The target was a carboxypeptidase regulatory-like domain-containing protein from Planctomycetaceae, possibly a single domain of it. Its site comprised several strands and their adjoining loops, with a mixture of small, nonpolar and charged residues. The binder was a 117-residue nanobody. All structures and outcomes here were computed rather than measured, and may not reflect real binding.

Target sequence: MKLPHCFSTSILAGCLLLLSGCGGVSDAPTLVVVKGKVTLDGQPLETGNVLFVPIDGKGRADAGPVVKGEYELKCTAGEKRVEITSQVEADKPAADGLPDYKSRIPAKYNRATTLTATVKSSAENTIDFAVTSK

Starting nanobody: EVQLVESGGGLVQTGGSLRLSCTASGSISYFFYAGWYRQVPGTQYELVAGIYSDGITDYEDSVKGRFTISRDNAKNTLYLQMNSLKPEDTGMYYCAGVNFRTGLMSWGQGTQVTVSS

Predicted starting complex, target first:
Amino acid sequence: MKLPHCFSTSILAGCLLLLSGCGGVSDAPTLVVVKGKVTLDGQPLETGNVLFVPIDGKGRADAGPVVKGEYELKCTAGEKRVEITSQVEADKPAADGLPDYKSRIPAKYNRATTLTATVKSSAENTIDFAVTSK
Amino acid sequence: EVQLVESGGGLVQTGGSLRLSCTASGSISYFFYAGWYRQVPGTQYELVAGIYSDGITDYEDSVKGRFTISRDNAKNTLYLQMNSLKPEDTGMYYCAGVNFRTGLMSWGQGTQVTVSS
């Protein structure tokens, strides 16, 4: 949750829903837009998710959906480790009778990813990814 | 819309333990990856522990061996067991995860953990 401006929002004193007051130091990160294309085995990834994680472990992770091979998300600037997943419902439910899910994308593109991105704070960020099922 | 609600924070002495809970209003099985972040005001968020839907876990180096993340899909809850707590573990702890049906991050409101020396 972001609280934009202390002095420009003086009439908002006491508004708890936008956060407890405006501090002298902004805790809310500045977010920039990143967009691009994702392919699986050379074809647009019809559905999936992209997760951008700060490489140095400092800061929040941010995510966005992949729809018809395209993604868009808002995230902080910096160097990111990129995880890509595409969960599909398994043929059989889980043991508890609830739907079970599996990823079409191998672990080398998510929890063991070597994909990276450089997100620029003051420029357009268009970053594409090509992943394979093997 | 999935909401995440944390509980279990509090004040504890060095060497003590706390167990954090995070309950989802929707199905926690929709989270490919979910975990706990912490923040001291004026600093960046730090990933503490995470768990993938297949049960593989990941921990920040400073909490390895002391903290254990787990998930219970039947109770729709994510847990963080924190043992051998240190003053540097003090912060606001947030549950967060990637909801694969929306592709968006979901964040809880946070629960305070304060470790006194």
């Amino acid at each position: 949750m972001k609280l934009p401006h202390c002095f420009s929002t003086s009439i908002l004193a006491g508004c708890l829903l936008l956060l407890s007051g405006c501090g002298g130091v902004s805790d809310a990160p500045t977010l920039v837009v990143v967009k691009g294309k994702v392919t699986l085995d050379g074809q647009p990834l019809e559905t999936g998710n992209v997760l951008f994680v700060p490489i140095d472990g400092k800061g929040r992770a941010d995510a966005g959906p992949v729809v018809k091979g395209e993604y868009e998300l808002k995230c902080t600037a910096g160097e990111k480790r990129v995880e890509i997943t595409s969960q599909v419902e398994a043929d059989k439910p889980a043991a508890d009778g609830l739907p079970d899910y599996k990823s079409r994308i191998p672990a080398k593109y998510n929890r063991a990813t070597t994909l990276t991105a450089t997100v620029k704070s003051s420029a357009e960020n268009t970053i594409d990814f090509a992943v394979t099922s093997k | 819309e999935v909401q995440l609600v944390e509980s279990g924070g509090g004040l504890v002495q060095t060497g003590g333990s706390l167990r954090l809970s995070c309950t989802a209003s929707g199905s926690i099985s929709y989270f490919f990856y979910a975990g706990w972040y912490r923040q001291v005001p004026g600093t960046q968020y730090e990933l503490v522990a995470g768990i993938y839907s297949d049960g593989i876990t990941d921990y920040e180096d400073s909490v390895k061996g002391r903290f254990t993340i787990s998930r219970d899909n039947a109770k729709n809850t994510l847990y963080l067991q924190m043992n051998s707590l240190k003053p540097e573990d003090t912060g606001m702890y947030y549950c967060a995860g990637v909801n694969f049906r929306t592709g968006l991050m979901s964040w809880g409101q946070g629960t305070q953990v304060t470790v006194s020396s």

Numbering runs sequentially along each chain, not by an antibody scheme. Every substitution was made in the binder, each round starting from the parent, the best design up to that point.

## Round 1: p.Met105Ser

Met105, in the binder's CDR3 loop, lay against target Ala61, Asp62 and Ala63. Compared with the parent, p.Met105Ser was predicted to reduce affinity sharply. No reliable bound arrangement emerged, so new contacts could not be assigned. Serine was probably too short and polar to cover this stretch, and methionine was retained.

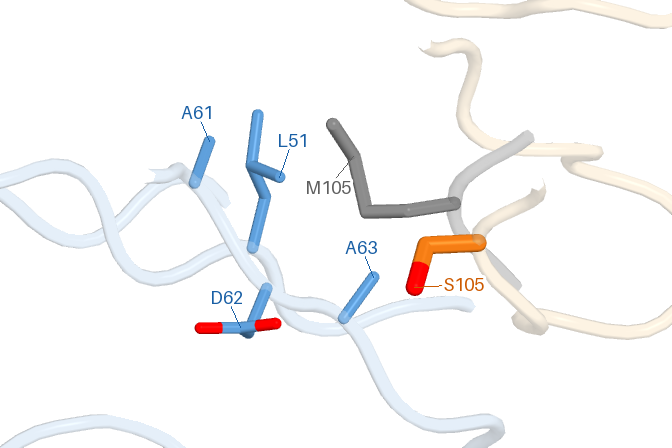
The p.Met105Ser site, with the old side chain in gray, the new one in orange and target Leu51, Ala61, Asp62 and Ala63 in blue. Throughout, dashed lines are the polar contacts of just the one model drawn; the discussion ignores those that don't recur across predictions.

## Round 2: p.Asp58Arg/p.Leu104Phe

Binder Asp58 in CDR2 had no consistent partner, and Leu104 in CDR3 only grazed target Ala63 and Pro65. The predicted outcome of p.Asp58Arg/p.Leu104Phe was a gain in binding, and the variant became the parent. Arg58 hydrogen-bonded to the backbone of target Arg111, despite lying near the similarly charged target Arg81. Phe104 rested on target Gly64 and Pro65, a surface that plausibly suited a flat ring. Either substitution could have supplied the gain.

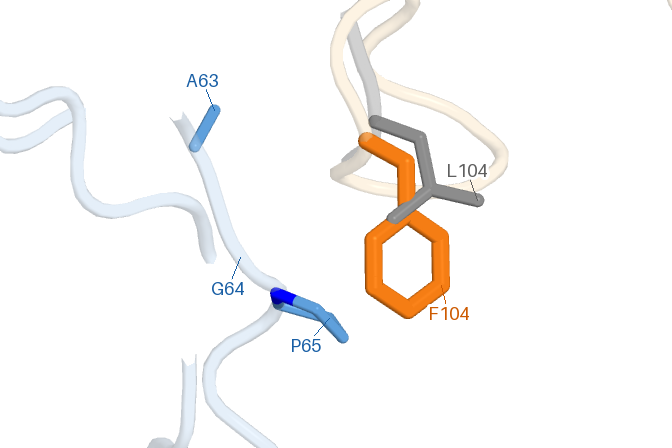
The p.Leu104Phe site with target Ala63, Gly64 and Pro65.

## Round 3: p.Ser29Leu

Binder Ser29 in CDR1 touched target Tyr101. Relative to the parent, p.Ser29Leu made the nanobody a better predicted binder and was carried forward. Leucine reached target Pro99 as well as Tyr101, probably burying more nonpolar surface.

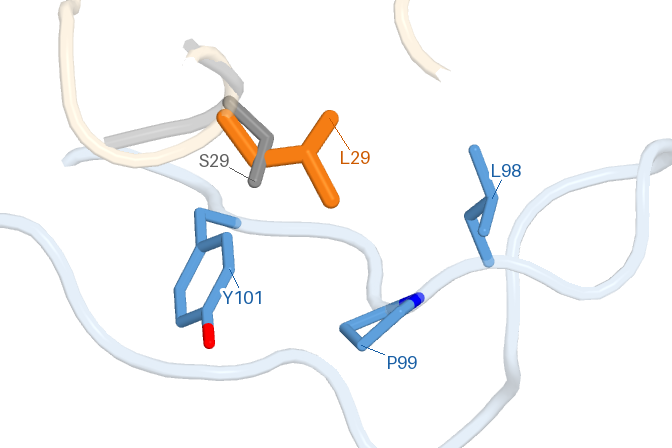
The p.Ser29Leu site with target Leu98, Pro99 and Tyr101.

## Round 4: p.Tyr52Phe

Binder Tyr52 in CDR2 lay against target Glu83 and Arg111 and hydrogen-bonded to the glutamate. Removing its hydroxyl through p.Tyr52Phe seemed to hurt modelled binding severely, and the parent was kept. Phe52 retained only the Arg111 contact. Elsewhere, binder Leu29 lost target Pro99 and Tyr101, while binder Tyr33 replaced Val98 against target Leu51. The bond to Glu83 may therefore have helped to position the wider interface.

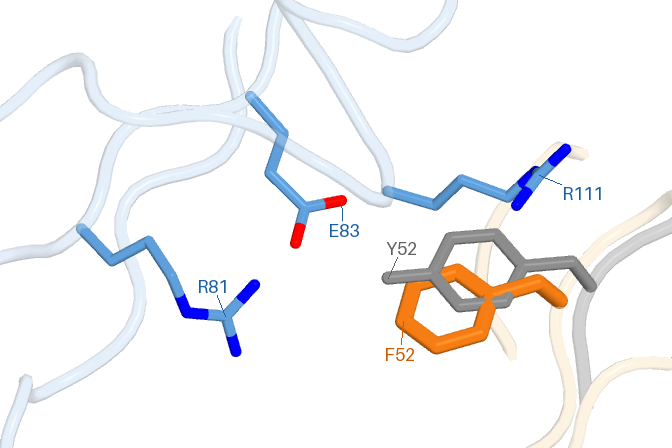
The p.Tyr52Phe site with target Arg81, Glu83 and Arg111.

## Round 5: p.Tyr30Ile

Binder Tyr30 in CDR1 leaned on target Tyr101. The p.Tyr30Ile substitution was computed to be roughly binding-neutral and was not adopted. Isoleucine made no lasting target contact, suggesting that the original ring contact contributed little.

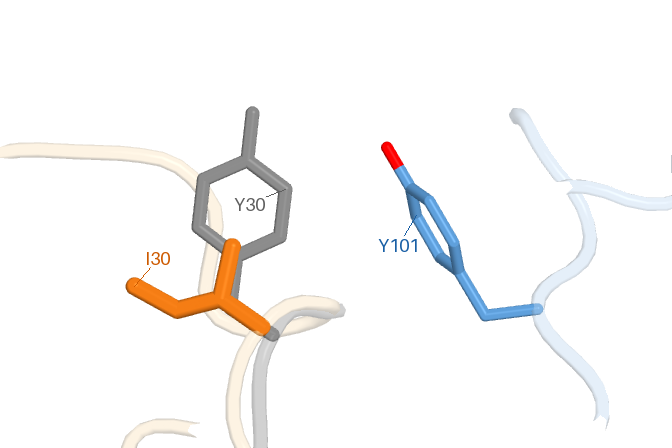
The p.Tyr30Ile site with target Tyr101.

## Round 6: p.Leu29Ser/p.Ser53Trp

Binder Leu29 contacted target Pro99 and Tyr101, whereas Ser53 in CDR2 had no regular partner. With p.Leu29Ser/p.Ser53Trp, binding was expected to stay about level with the parent, which was retained. Ser29 only brushed its former partners, but Trp53 reached target Thr85, Ser103 and Asn110. Binder Tyr33 again replaced Val98 at target Leu51, and binder Met105 lost target Asp62. Given round 3, the tryptophan may have offset the loss of leucine, although it was not tested alone.

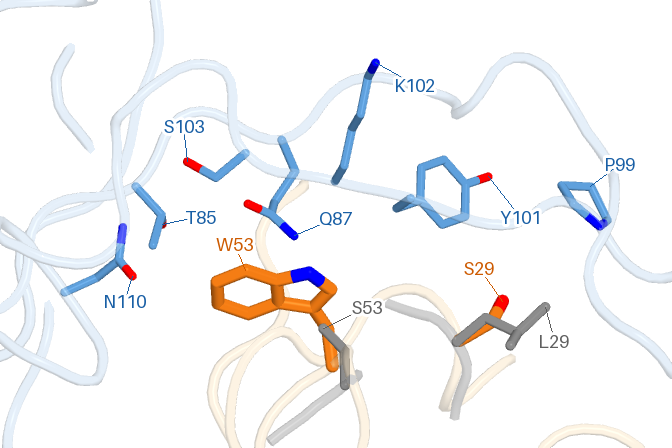
The p.Leu29Ser/p.Ser53Trp sites with target residues including Thr85, Pro99, Tyr101, Ser103 and Asn110.

## Round 7: p.Phe104Tyr

Binder Phe104 covered target Gly64 and Pro65. Compared with the parent, p.Phe104Tyr was predicted to preserve affinity, and it was not carried forward. Tyrosine covered the same residues, so the added hydroxyl appeared to be tolerated without offering an advantage.

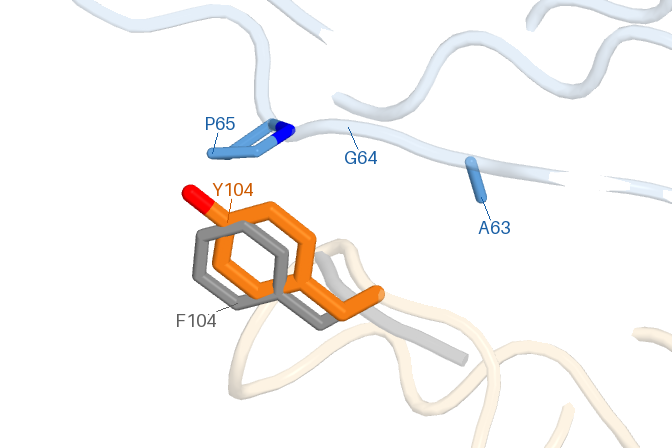
The p.Phe104Tyr site with target Ala63, Gly64 and Pro65.

## Round 8: p.Phe32Asp/p.Phe100Ile

Binder Phe32 in CDR1 contacted target Thr85 and Gln87, while Phe100 in CDR3 contacted target Gln87 and Tyr101. The computed outcome of p.Phe32Asp/p.Phe100Ile was a large loss of binding, and the pair was discarded. The nanobody could not be placed on the target with confidence. Removing two rings around Gln87, or introducing a charge into that packed region, may have been responsible, but the effects were not separated.

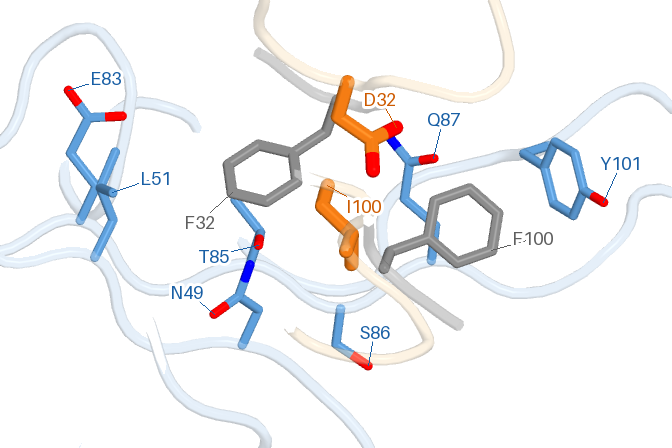
The p.Phe32Asp/p.Phe100Ile sites with target residues including Glu83, Thr85, Gln87 and Tyr101.

## Round 9: p.Tyr30Ser/p.Phe104Trp

Binder Tyr30 touched target Tyr101, and binder Phe104 sat over target Gly64 and Pro65. The p.Tyr30Ser/p.Phe104Trp pair seemed to hurt predicted binding and was dropped. Ser30 had no stable contact, whereas Trp104 kept both partners and added target Leu73. Binder Leu29 also reached target Leu98, and binder Gly103 gained a backbone hydrogen bond to target Asn49. These contacts did not readily explain the decline, which could have come from either substitution.

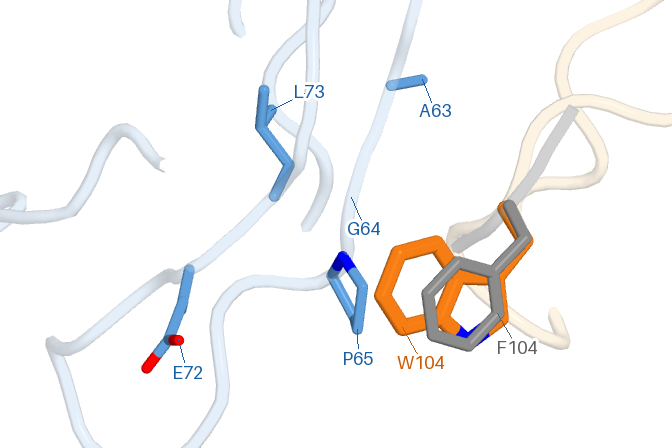
The p.Phe104Trp site with target Ala63, Gly64, Pro65, Glu72 and Leu73.

## Round 10: p.Tyr30Phe

The parent still carried Tyr30 against target Tyr101. The p.Tyr30Phe substitution made the nanobody an essentially equivalent binder in the prediction, and tyrosine stayed. Phenylalanine maintained the contact, consistent with a position that did not need the hydroxyl.

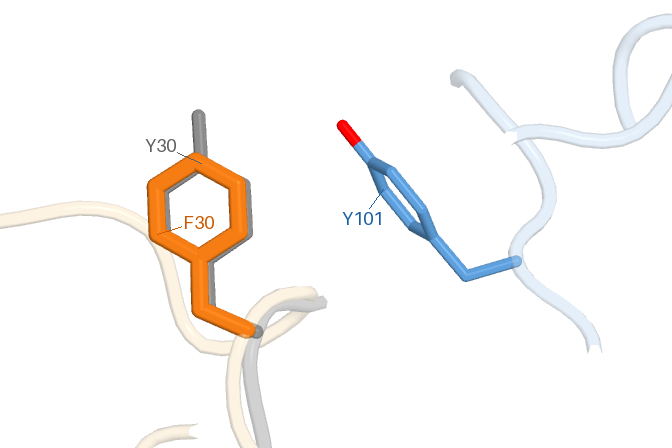
The p.Tyr30Phe site with target Tyr101.

## Round 11: p.Arg58Gln/p.Val98Tyr

Binder Arg58 bonded to the backbone of target Arg111 and lay near target Arg81, while Val98 in CDR3 touched target Leu51 and Ala63. The p.Arg58Gln/p.Val98Tyr pair was a predicted loss for binding and was not kept. Gln58 lost the bond and merely skimmed Arg81. Tyr98 retained valine's partners and added packing and a hydrogen bond with target Asn49, while binder Leu47 gained a main-chain bond to target Gly57. Losing the arginine's bond or accommodating the bulky tyrosine may have outweighed these additions.

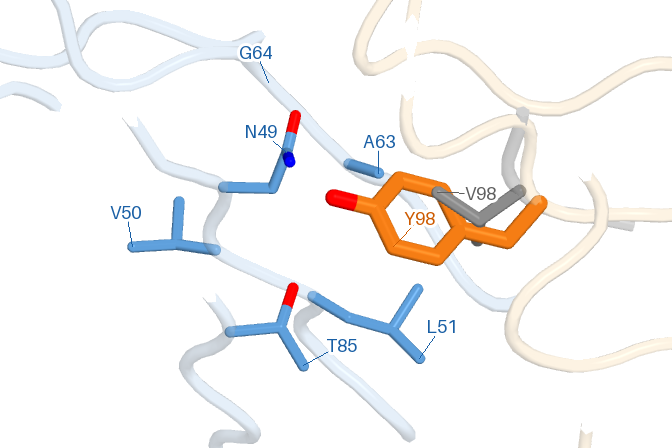
The p.Val98Tyr site with target residues including Asn49, Leu51 and Ala63.

## Round 12: p.Tyr52Asp

Binder Tyr52 hydrogen-bonded to target Glu83 and rested against both it and target Arg111. With p.Tyr52Asp, binding was expected to decrease, so the parent stood. Asp52 formed a salt bridge with Arg111 but left Glu83, which paired with binder Arg58 instead. Binder Tyr33 and Gly103 gained contacts with target Leu51 and Asn49, respectively. However, binder Leu29 lost target Pro99 and Tyr101, and binder Asp54 no longer packed against Arg111. The new charge pairs apparently could not replace a side chain offering both a ring and a hydrogen-bond donor.

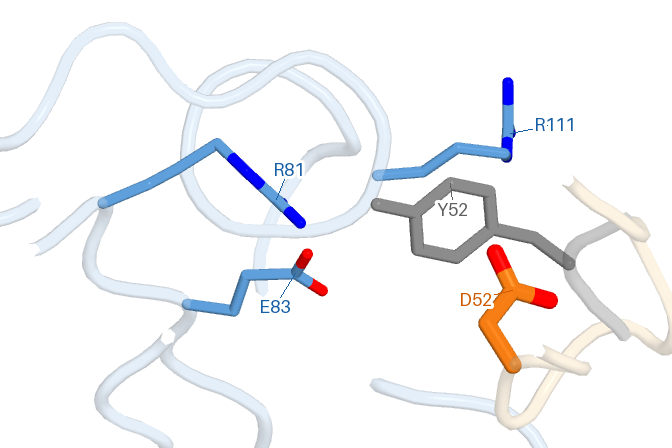
The p.Tyr52Asp site with target Arg81, Glu83 and Arg111.

## Round 13: p.Phe32Tyr/p.Thr102Phe

Binder Phe32 lay on target Thr85 and Gln87, and Thr102 in CDR3 scarcely reached target Pro65. Compared with the parent, p.Phe32Tyr/p.Thr102Phe was predicted to enhance affinity, and both substitutions were carried forward. Tyr32 kept the Thr85 contact, gave up Gln87 and hydrogen-bonded to target Glu83, while Phe102 remained marginal at Pro65. Binder Tyr33 took over target Leu51 from Val98, and binder Leu47 formed a main-chain bond with target Gly57. The added bond to Glu83 was a plausible contributor, but neither substitution was tested alone.

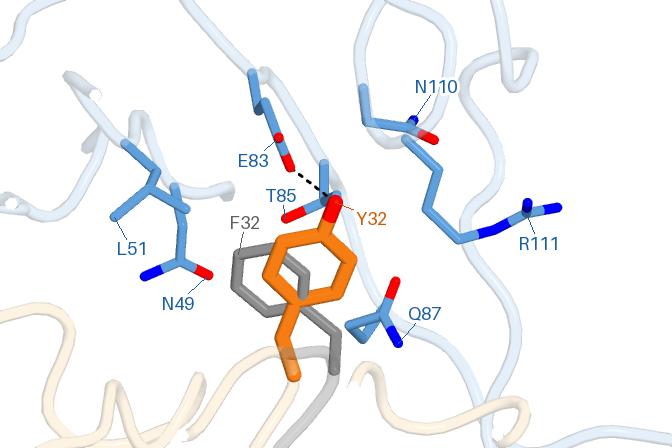
The p.Phe32Tyr site with target residues including Glu83, Thr85 and Gln87.

## Round 14: p.Gly103Lys/p.Phe104Arg

In CDR3, Gly103 shared a main-chain hydrogen bond with target Gly64, and Phe104 covered target Gly64 and Pro65. The modelled outcome of p.Gly103Lys/p.Phe104Arg was a loss of binding, leaving the parent unchanged. Both new residues touched Pro65, and Lys103 contacted target Asn49 through packing and a backbone hydrogen bond, but neither engaged Gly64. Binder Leu29 also exchanged target Tyr101 for Leu98. Two long, positively charged side chains probably fitted this stretch less closely than glycine and a ring.

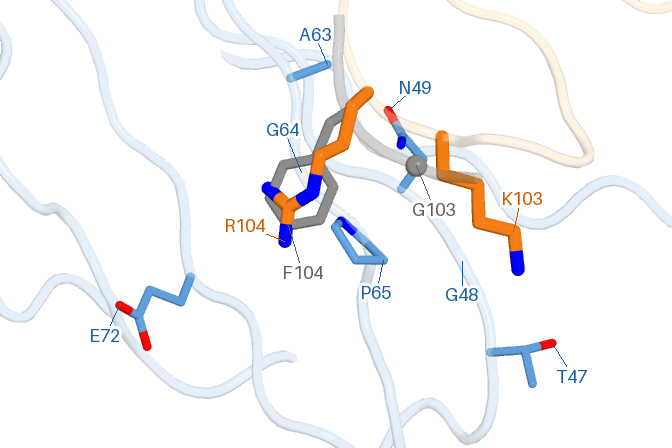
The p.Gly103Lys/p.Phe104Arg sites with target residues including Asn49, Gly64 and Pro65.

## Round 15: p.Val98Thr/p.Phe100Leu

Binder Val98 touched target Ala63, while binder Phe100 lay against target Gln87 and Tyr101 and made a backbone hydrogen bond to target Asn49. Relative to the parent, p.Val98Thr/p.Phe100Leu made the nanobody a poorer predicted binder and was set aside. Thr98 still touched Ala63, but Leu100 kept only Gln87. Together with round 8, this suggested a preference for a ring at position 100, although both tests included a second substitution.

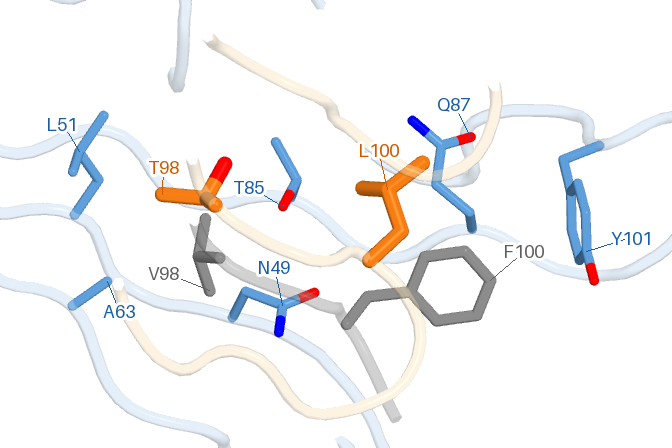
The p.Val98Thr/p.Phe100Leu sites with target residues including Asn49, Ala63, Gln87 and Tyr101.

## Final design and target preferences

The best design came from round 13 and was predicted to bind far better than the starting nanobody, with a confidently modelled interface. It carried p.Ser29Leu/p.Phe32Tyr/p.Asp58Arg/p.Thr102Phe/p.Leu104Phe.

Final nanobody: EVQLVESGGGLVQTGGSLRLSCTASGSILYFYYAGWYRQVPGTQYELVAGIYSDGITRYEDSVKGRFTISRDNAKNTLYLQMNSLKPEDTGMYYCAGVNFRFGFMSWGQGTQVTVSS

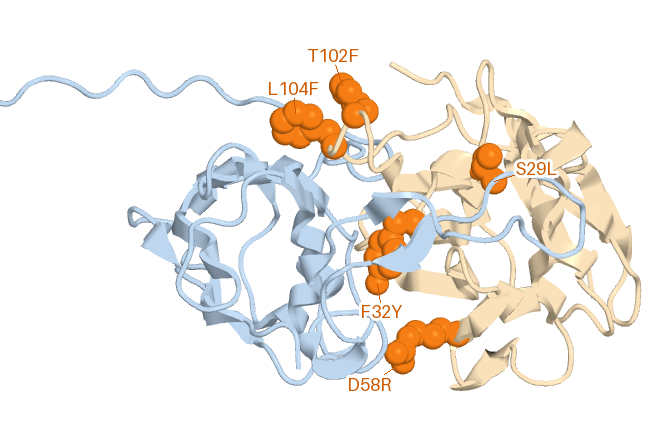
The whole final complex, with the target in pale blue, the binder in pale orange and side chains differing from the start as orange spheres.

The predictions favored hydrogen bonding around target Glu83 and Arg111. Binder Tyr52 had the clearest support, and Tyr32 and Arg58 added bonds there, each as part of a favorable pair. Binder Asp54 and Ile56 also engaged Arg111, while framework Tyr37, Tyr45, Leu47 and Trp107 met the target loop from Gly57 to Arg60, but these positions were never varied.

Elsewhere, the predictions favored close nonpolar packing. Along target Ala61 to Pro65, this meant binder Met105, the backbone bond of Gly103, and phenylalanine or tyrosine at 104. Around target Tyr101, it meant leucine at binder position 29 and probably phenylalanine at 100, whereas position 30 accepted tyrosine, phenylalanine or isoleucine.

The predictions argued against replacing binder Tyr52 or shortening Met105 to serine. On the weaker evidence of paired substitutions, they also disfavored charges at binder positions 32, 103 and 104, aliphatic residues at 100, tyrosine or threonine at 98, and tryptophan at 104, even where new contacts formed.